The target is a DUF4440 domain-containing protein from Pseudomonadota.

Target sequence: MEDSRVWAFEESLWTADADHYREAIDAECLMVVPTAPYVLGGAEAIDAVIHTPRWTKVEMSDRRVTRPQEGLIVVAYHVTASRADAGEYTAWCTSTYRRVEHEVWTVVQHQQTPPIALGE

Starting binder: SRLLRGFLDVQEKFEKAIAAGEISAATAFDASQKILSYVQSFKKYSEEELKEAFKSIEEEYAEHFKDKEAFKKALSDLLEEVIKAR

Co-folded model of the target and the binder:
Amino acid sequence: MEDSRVWAFEESLWTADADHYREAIDAECLMVVPTAPYVLGGAEAIDAVIHTPRWTKVEMSDRRVTRPQEGLIVVAYHVTASRADAGEYTAWCTSTYRRVEHEVWTVVQHQQTPPIALGE
Amino acid sequence: SRLLRGFLDVQEKFEKAIAAGEISAATAFDASQKILSYVQSFKKYSEEELKEAFKSIEEEYAEHFKDKEAFKKALSDLLEEVIKAR
Repeated sequence: MEDSRVWAFEESLWTADADHYREAIDAECLMVVPTAPYVLGGAEAIDAVIHTPRWTKVEMSDRRVTRPQEGLIVVAYHVTASRADAGEYTAWCTSTYRRVEHEVWTVVQHQQTPPIALGE
Repeated sequence: SRLLRGFLDVQEKFEKAIAAGEISAATAFDASQKILSYVQSFKKYSEEELKEAFKSIEEEYAEHFKDKEAFKKALSDLLEEVIKAR
């Protein structure tokens, strides 16, 4: 999968609708988030997206992509996200993708780490 | 810091409510993420905007909690610390 398609896929995890996430998020996926409940499984992550307003503006920077082996992609980046009913949100993020079939990729890991200076 | 402590006190209310079956993980995450976004970016908002945002969060989510008053107090205490930190 080309880097531009990887970043389009990553952006879709912030902005896309529930139908997309049912196909994009692996059943074995684990996500770590900085707020309760802290860990979301694949089904819980999909459920959270269905019930959460989508981020309407997303900016990703400091992008890095590694391919440790065939069929495995790891990304890291900084995100700034906004939507109408929340404050501006920033975090350092990582995701891991695996190929499940020819040209079919799913996310199996995601983590968001807000800057340590929380509340300063 | 008092701000961090206030945020963690609110998170503890969500943790207990999830464990007790009072609120779903998805709903708790949605509420918690909104709160974190304002705690992280409070300098971009006026005192009035922050009060309105926290009031809206309270109105949307407090009814999930068996002990609504404990949640409201934790959220109000956090707002006070956010405003002091501006």

All structures and binding changes described here are computer predictions, not measurements.

## Variant 1

F14W/F29I is predicted to be neutral, so the starting binder remains the current lead. On the binder's first helix, W14 only grazes target A36, as phenylalanine did. On the second, I29 trades target V33 for P37 and L40, plausibly exchanging one hydrophobic contact surface for another. Binder E15 also loses its hold on target Y38.

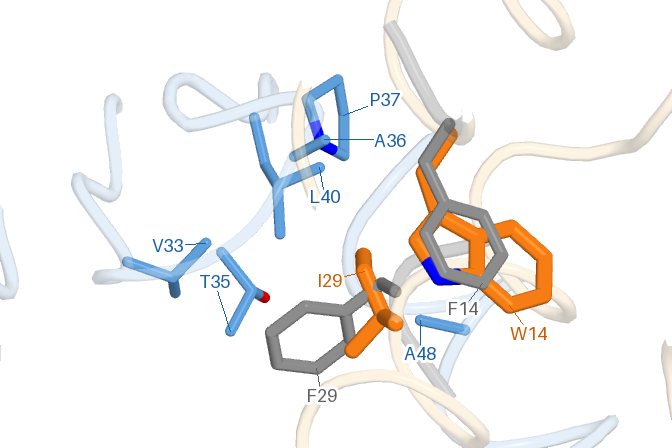
F14W/F29I near target V33, A36, P37 and L40, with old side chains gray, new ones orange and target residues blue. In every panel, a dashed line is a polar contact in that particular model; the description keeps to bonds found in a majority of the models.

## Variant 2

F7W/E15N is expected to hurt and is dropped. The larger W7 gains packing against target T35, but the shorter N15 neither hydrogen-bonds to target Y38 nor packs against it. Variant 1 tolerates that loss, so W7, or the lost packing of binder L36 and S41 on target Y89 and E88, may also matter.

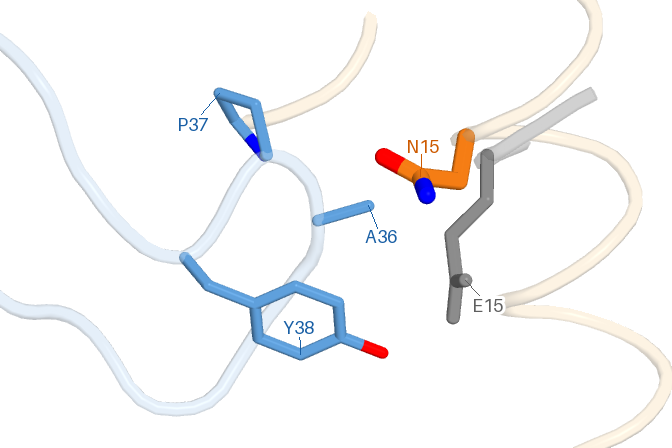
E15N beside target A36, P37 and Y38.

## Variant 3

For F29I/S32M, the predicted effect is negligible, and the lead stands. I29 again moves to target P37 and L40, while M32 lies against target T35 as serine did. Binder Q11 shifts from target T35 to Y38, suggesting that contacts are redistributed without net gain.

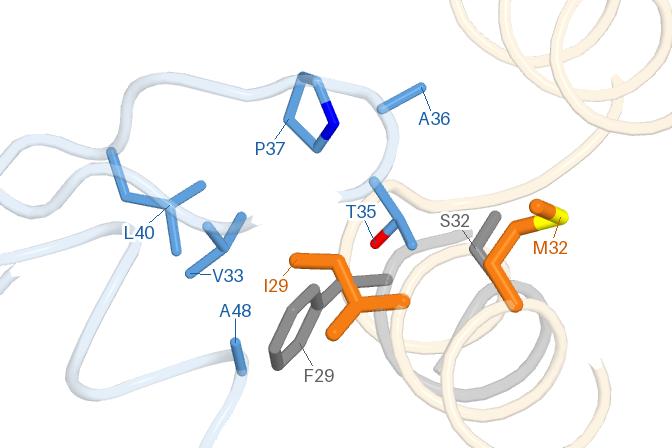
F29I/S32M near target V33, T35, P37 and L40.

## Variant 4

F7G/S37G/Y38R/Q40E is predicted to destabilize the complex severely and is discarded. No reliable binding pose emerges, so the new contacts are unknown. In the lead, binder S37 and Q40 hydrogen-bond to the backbone of target G87 and T90, and binder Y38 covers target A86 and G87. Disturbing these together, while adding helix-weakening glycines, may explain the result.

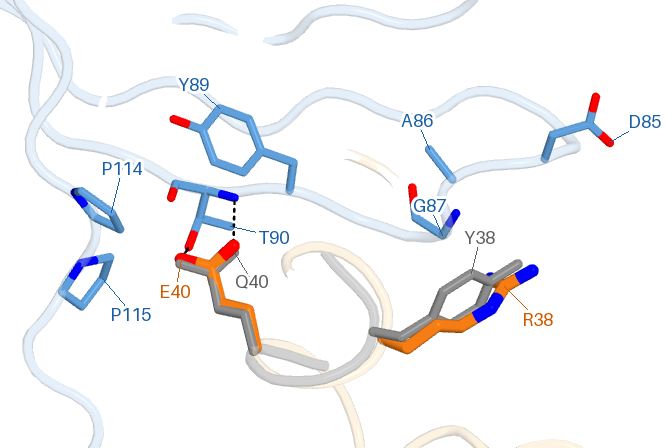
Y38R/Q40E with target A86, G87, Y89 and T90.

## Variant 5

A25K/K43R is predicted to boost binding and becomes the current lead. Both positions, on the second helix, previously made only glancing contact. K25 now lays its long side chain against target P37 and forms a salt bridge with target E44, while R43 forms one with target E120. Pairing with these acidic residues probably helps, though neither substitution is tested alone.

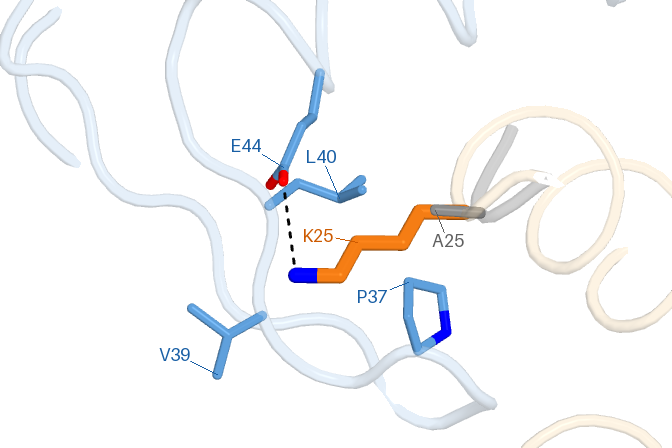
A25K beside target P37 and E44.

## Variant 6

D30Y/S32G is predicted to be beneficial, and both substitutions are carried forward. D30 had a hydrogen bond to target T52 and a salt bridge with R83. The tyrosine instead packs against target T52, P53 and R83 and hydrogen-bonds to D85, so a broad ring may suit this patch better than a small charge.

G32 largely gives up target T35, while binder F29 gains a backbone hydrogen bond with target A36. Glycine may allow a closer approach, but its share of the gain is unresolved.

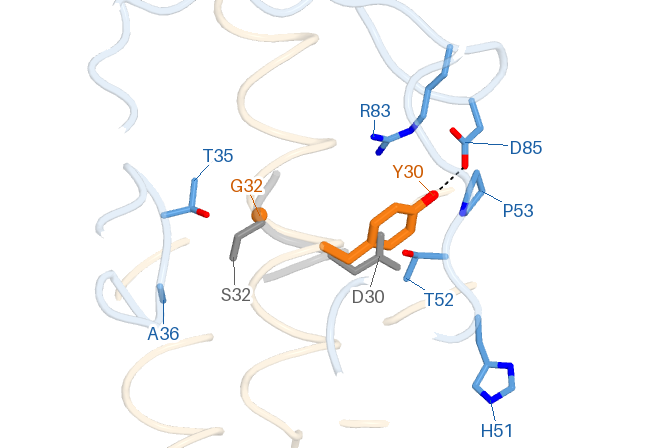
D30Y/S32G among target T35, T52, P53, R83 and D85.

## Variant 7

E15Q/Y38F is expected to leave binding unchanged and is not kept. Q15 loses the hydrogen bond to target Y38 but still packs against it. Binder F38 covers target A86 and G87 just as tyrosine did, suggesting that the hydroxyl is dispensable.

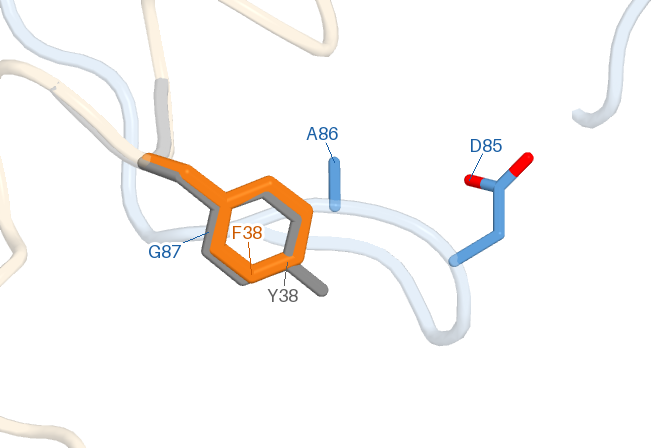
Y38F against target D85, A86 and G87.

## Variant 8

The predicted effect of Q11H/I18L/K25D/A26H is negative, and the lead is retained. H11 keeps target T35 but loses the hydrogen bond to the backbone of A36. D25 breaks the salt bridge and places a like charge near target E44, a plausible cost. L18 keeps the isoleucine's partners, and H26 exchanges packing on target D47 and A48 for a hydrogen bond to D47 and contact with H51.

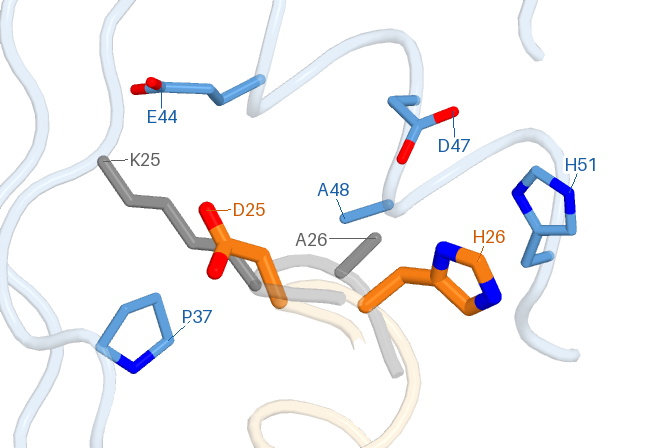
K25D/A26H near target P37, E44, D47 and H51.

## Variant 9

E15L/F42K is predicted to neither help nor hurt, so it is set aside. L15 packs against target A36 and Y38, perhaps compensating for the glutamate's hydrogen bond. Position 42 stays marginal, brushing target E120 instead of G119 without forming a salt bridge.

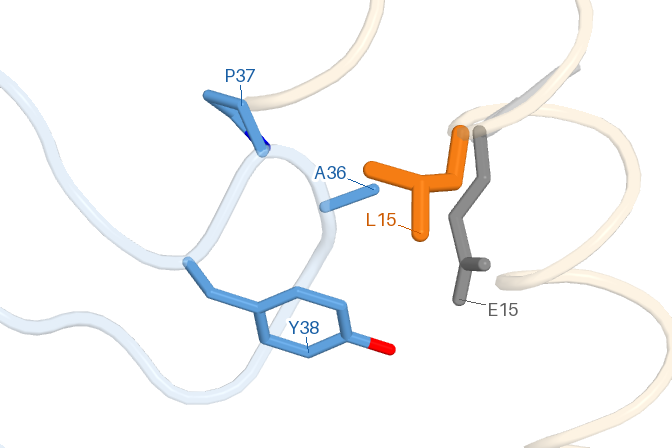
E15L beside target A36, P37 and Y38.

## Variant 10

I18L/Y38V is predicted to diminish binding and is dropped. L18 still packs against target A36 and P37, but the small V38 loses target A86 and hardly reaches G87. The missing ring is the more visible explanation, although I18L also appears in variant 8 and cannot be cleared.

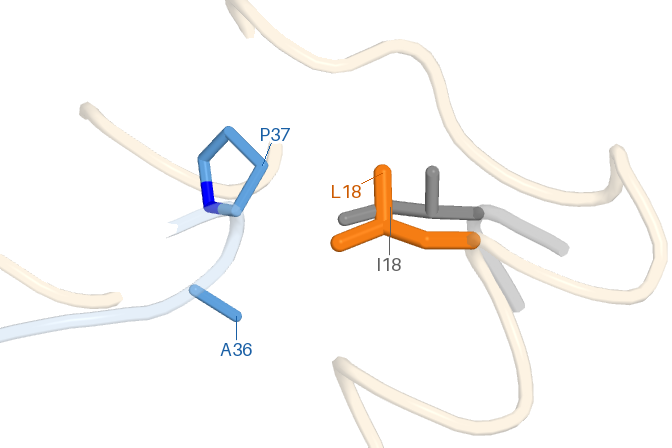
I18L against target A36 and P37.

## Variant 11

A28K/K44L is expected to hurt substantially and is not adopted. L44 touches target E88 but cannot replace the lysine's salt bridge. K28 presses against target A36 where alanine barely reached, and binder F29 loses its backbone hydrogen bond to that residue. Crowding, lost charge pairing or both could be responsible.

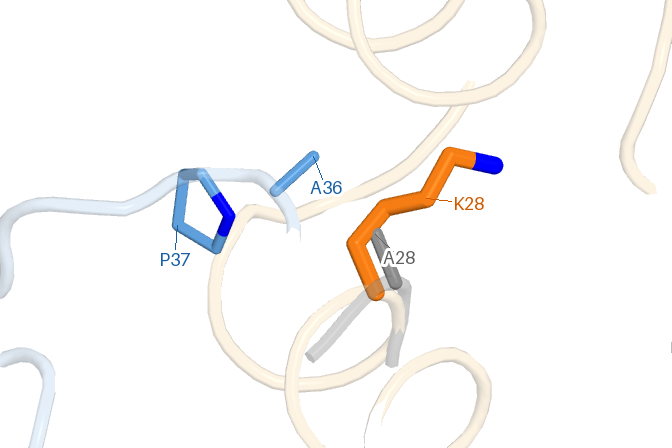
A28K beside target A36 and P37.

## Variant 12

F29L/Y30F/Y45K/E63K is predicted to be neutral, leaving the lead in place. L29 keeps target V33 and swaps L40 for P37. F30 loses the hydrogen bond to target D85 but preserves the ring's packing, which may be the more useful feature. K45, in a binder loop, gives up most contact with target G87 and a hydrogen bond to the E88 backbone. Position 63, on the third helix, has no lasting target contact.

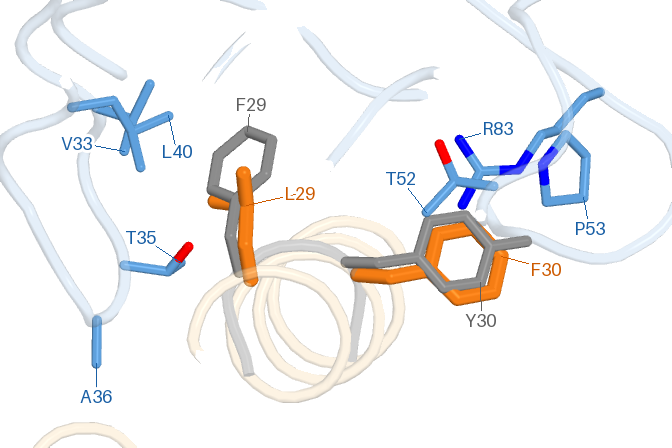
F29L/Y30F among target V33, L40, T52, P53 and R83.

## Variant 13

With E15Q/F29L, no change in binding is predicted, and the lead stays. Q15 packs against target A36 and Y38, and L29 against V33 and P37. Both positions lose their hydrogen bonds, suggesting that packing is largely sufficient here.

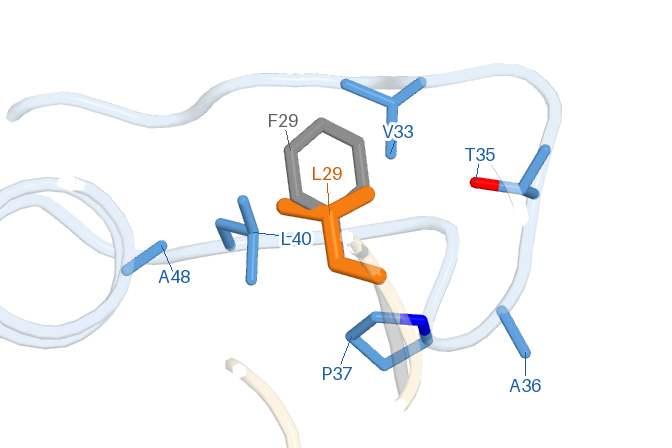
F29L near target V33, A36, P37 and L40.

## Variant 14

E15Q/F42R has a neutral predicted effect and is not carried forward. Q15 again rests on target Y38 without a hydrogen bond. R42 only skims target A117 and L118, replacing the phenylalanine's equally faint contact with G119.

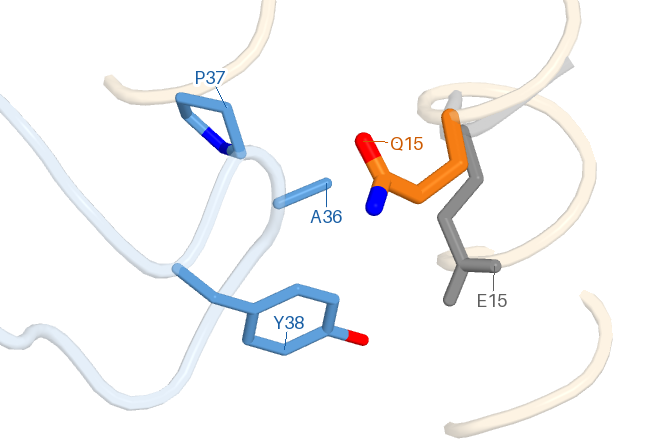
E15Q beside target A36, P37 and Y38.

## Variant 15

K34R/Q40T is expected to make little difference, so the lead is unchanged. R34 preserves the salt bridge to target D85 and adds a hydrogen bond to its backbone. The shorter T40 leaves target Y89 and T90, instead touching P115 and making backbone hydrogen bonds with G119 and E120. These new contacts may offset the lost ones.

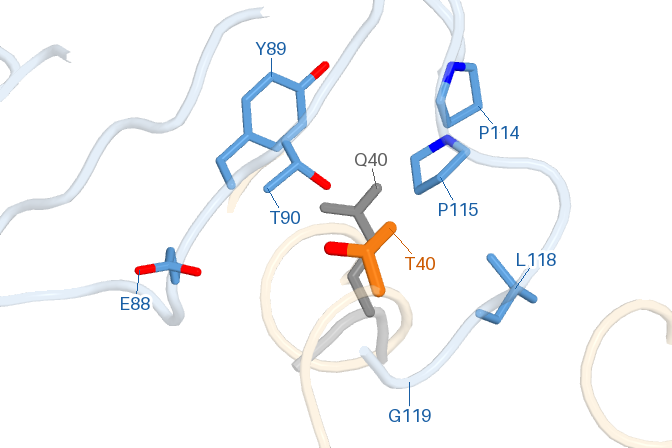
Q40T among target Y89, T90, P115 and G119.

## Variant 16

F29L/Y38F/F42R/K51R is predicted to stabilize the complex and becomes the current lead. L29 packs against target V33 and P37, keeping the backbone bond to A36, and F38 still covers target A86 and G87. R42 now hydrogen-bonds to the backbone of target L118 and G119, where phenylalanine offered no side-chain donor. Position 51, on the third helix, makes no persistent contact.

The R42 bonds may contribute, but F29L, Y38F and F42R have each appeared in neutral variants, so no single substitution can take the credit.

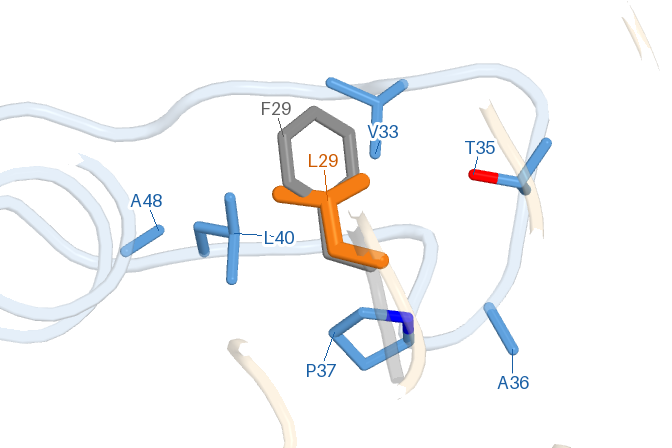
F29L with target V33, A36, P37 and L40.

## What the predictions favor

The best design overall is variant 16, which carries A25K/F29L/Y30's parent substitution D30Y/S32G/Y38F/F42R/K43R/K51R. It has a confidently modelled interface and is predicted to bind far better than the starting binder.

Final binder: SRLLRGFLDVQEKFEKAIAAGEISKATALYAGQKILSFVQSRRKYSEEELREAFKSIEEEYAEHFKDKEAFKKALSDLLEEVIKAR

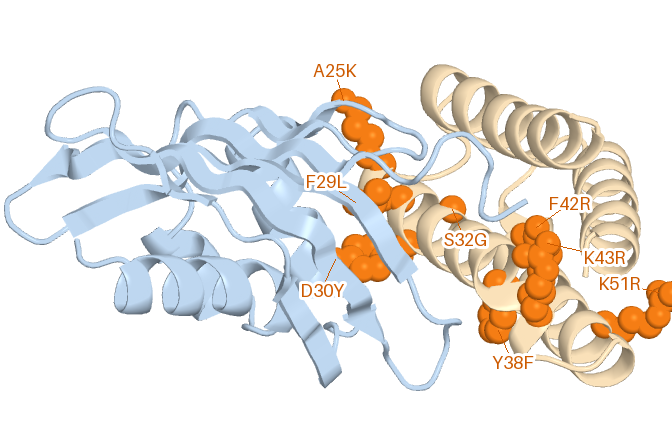
The final complex, with the target pale blue, the binder pale orange and side chains that differ from the start as orange spheres.

The binder's second helix carries most of the interface. The predictions favor hydrophobic side chains at 29 and 36, facing target V33 to P37, and aromatic rings at 30 and 38, against target T52 and R83 and against A86 and G87, respectively. S37, Q40 and S41 supply hydrogen bonds to the target backbone at G87, T90 and E88, although position 40 also tolerates threonine.

Positive charges at binder 25, 34 and 44 complement target E44, D85 and E88. Arginines at 42 and 43 reach the target's C-terminal tail, where both bond to the backbone in the final model. On the first helix, the favored designs keep Q11 and I18 against target T35 to P37, while position 15 accepts glutamate, glutamine or leucine, all long enough to reach target Y38.

The predictions argue against an acid at binder 25, bulk at 28, glycine at 37, asparagine at 15, and losing the ring at 38 or the charge at 44. Each of these warnings is an inference from a variant with more than one substitution.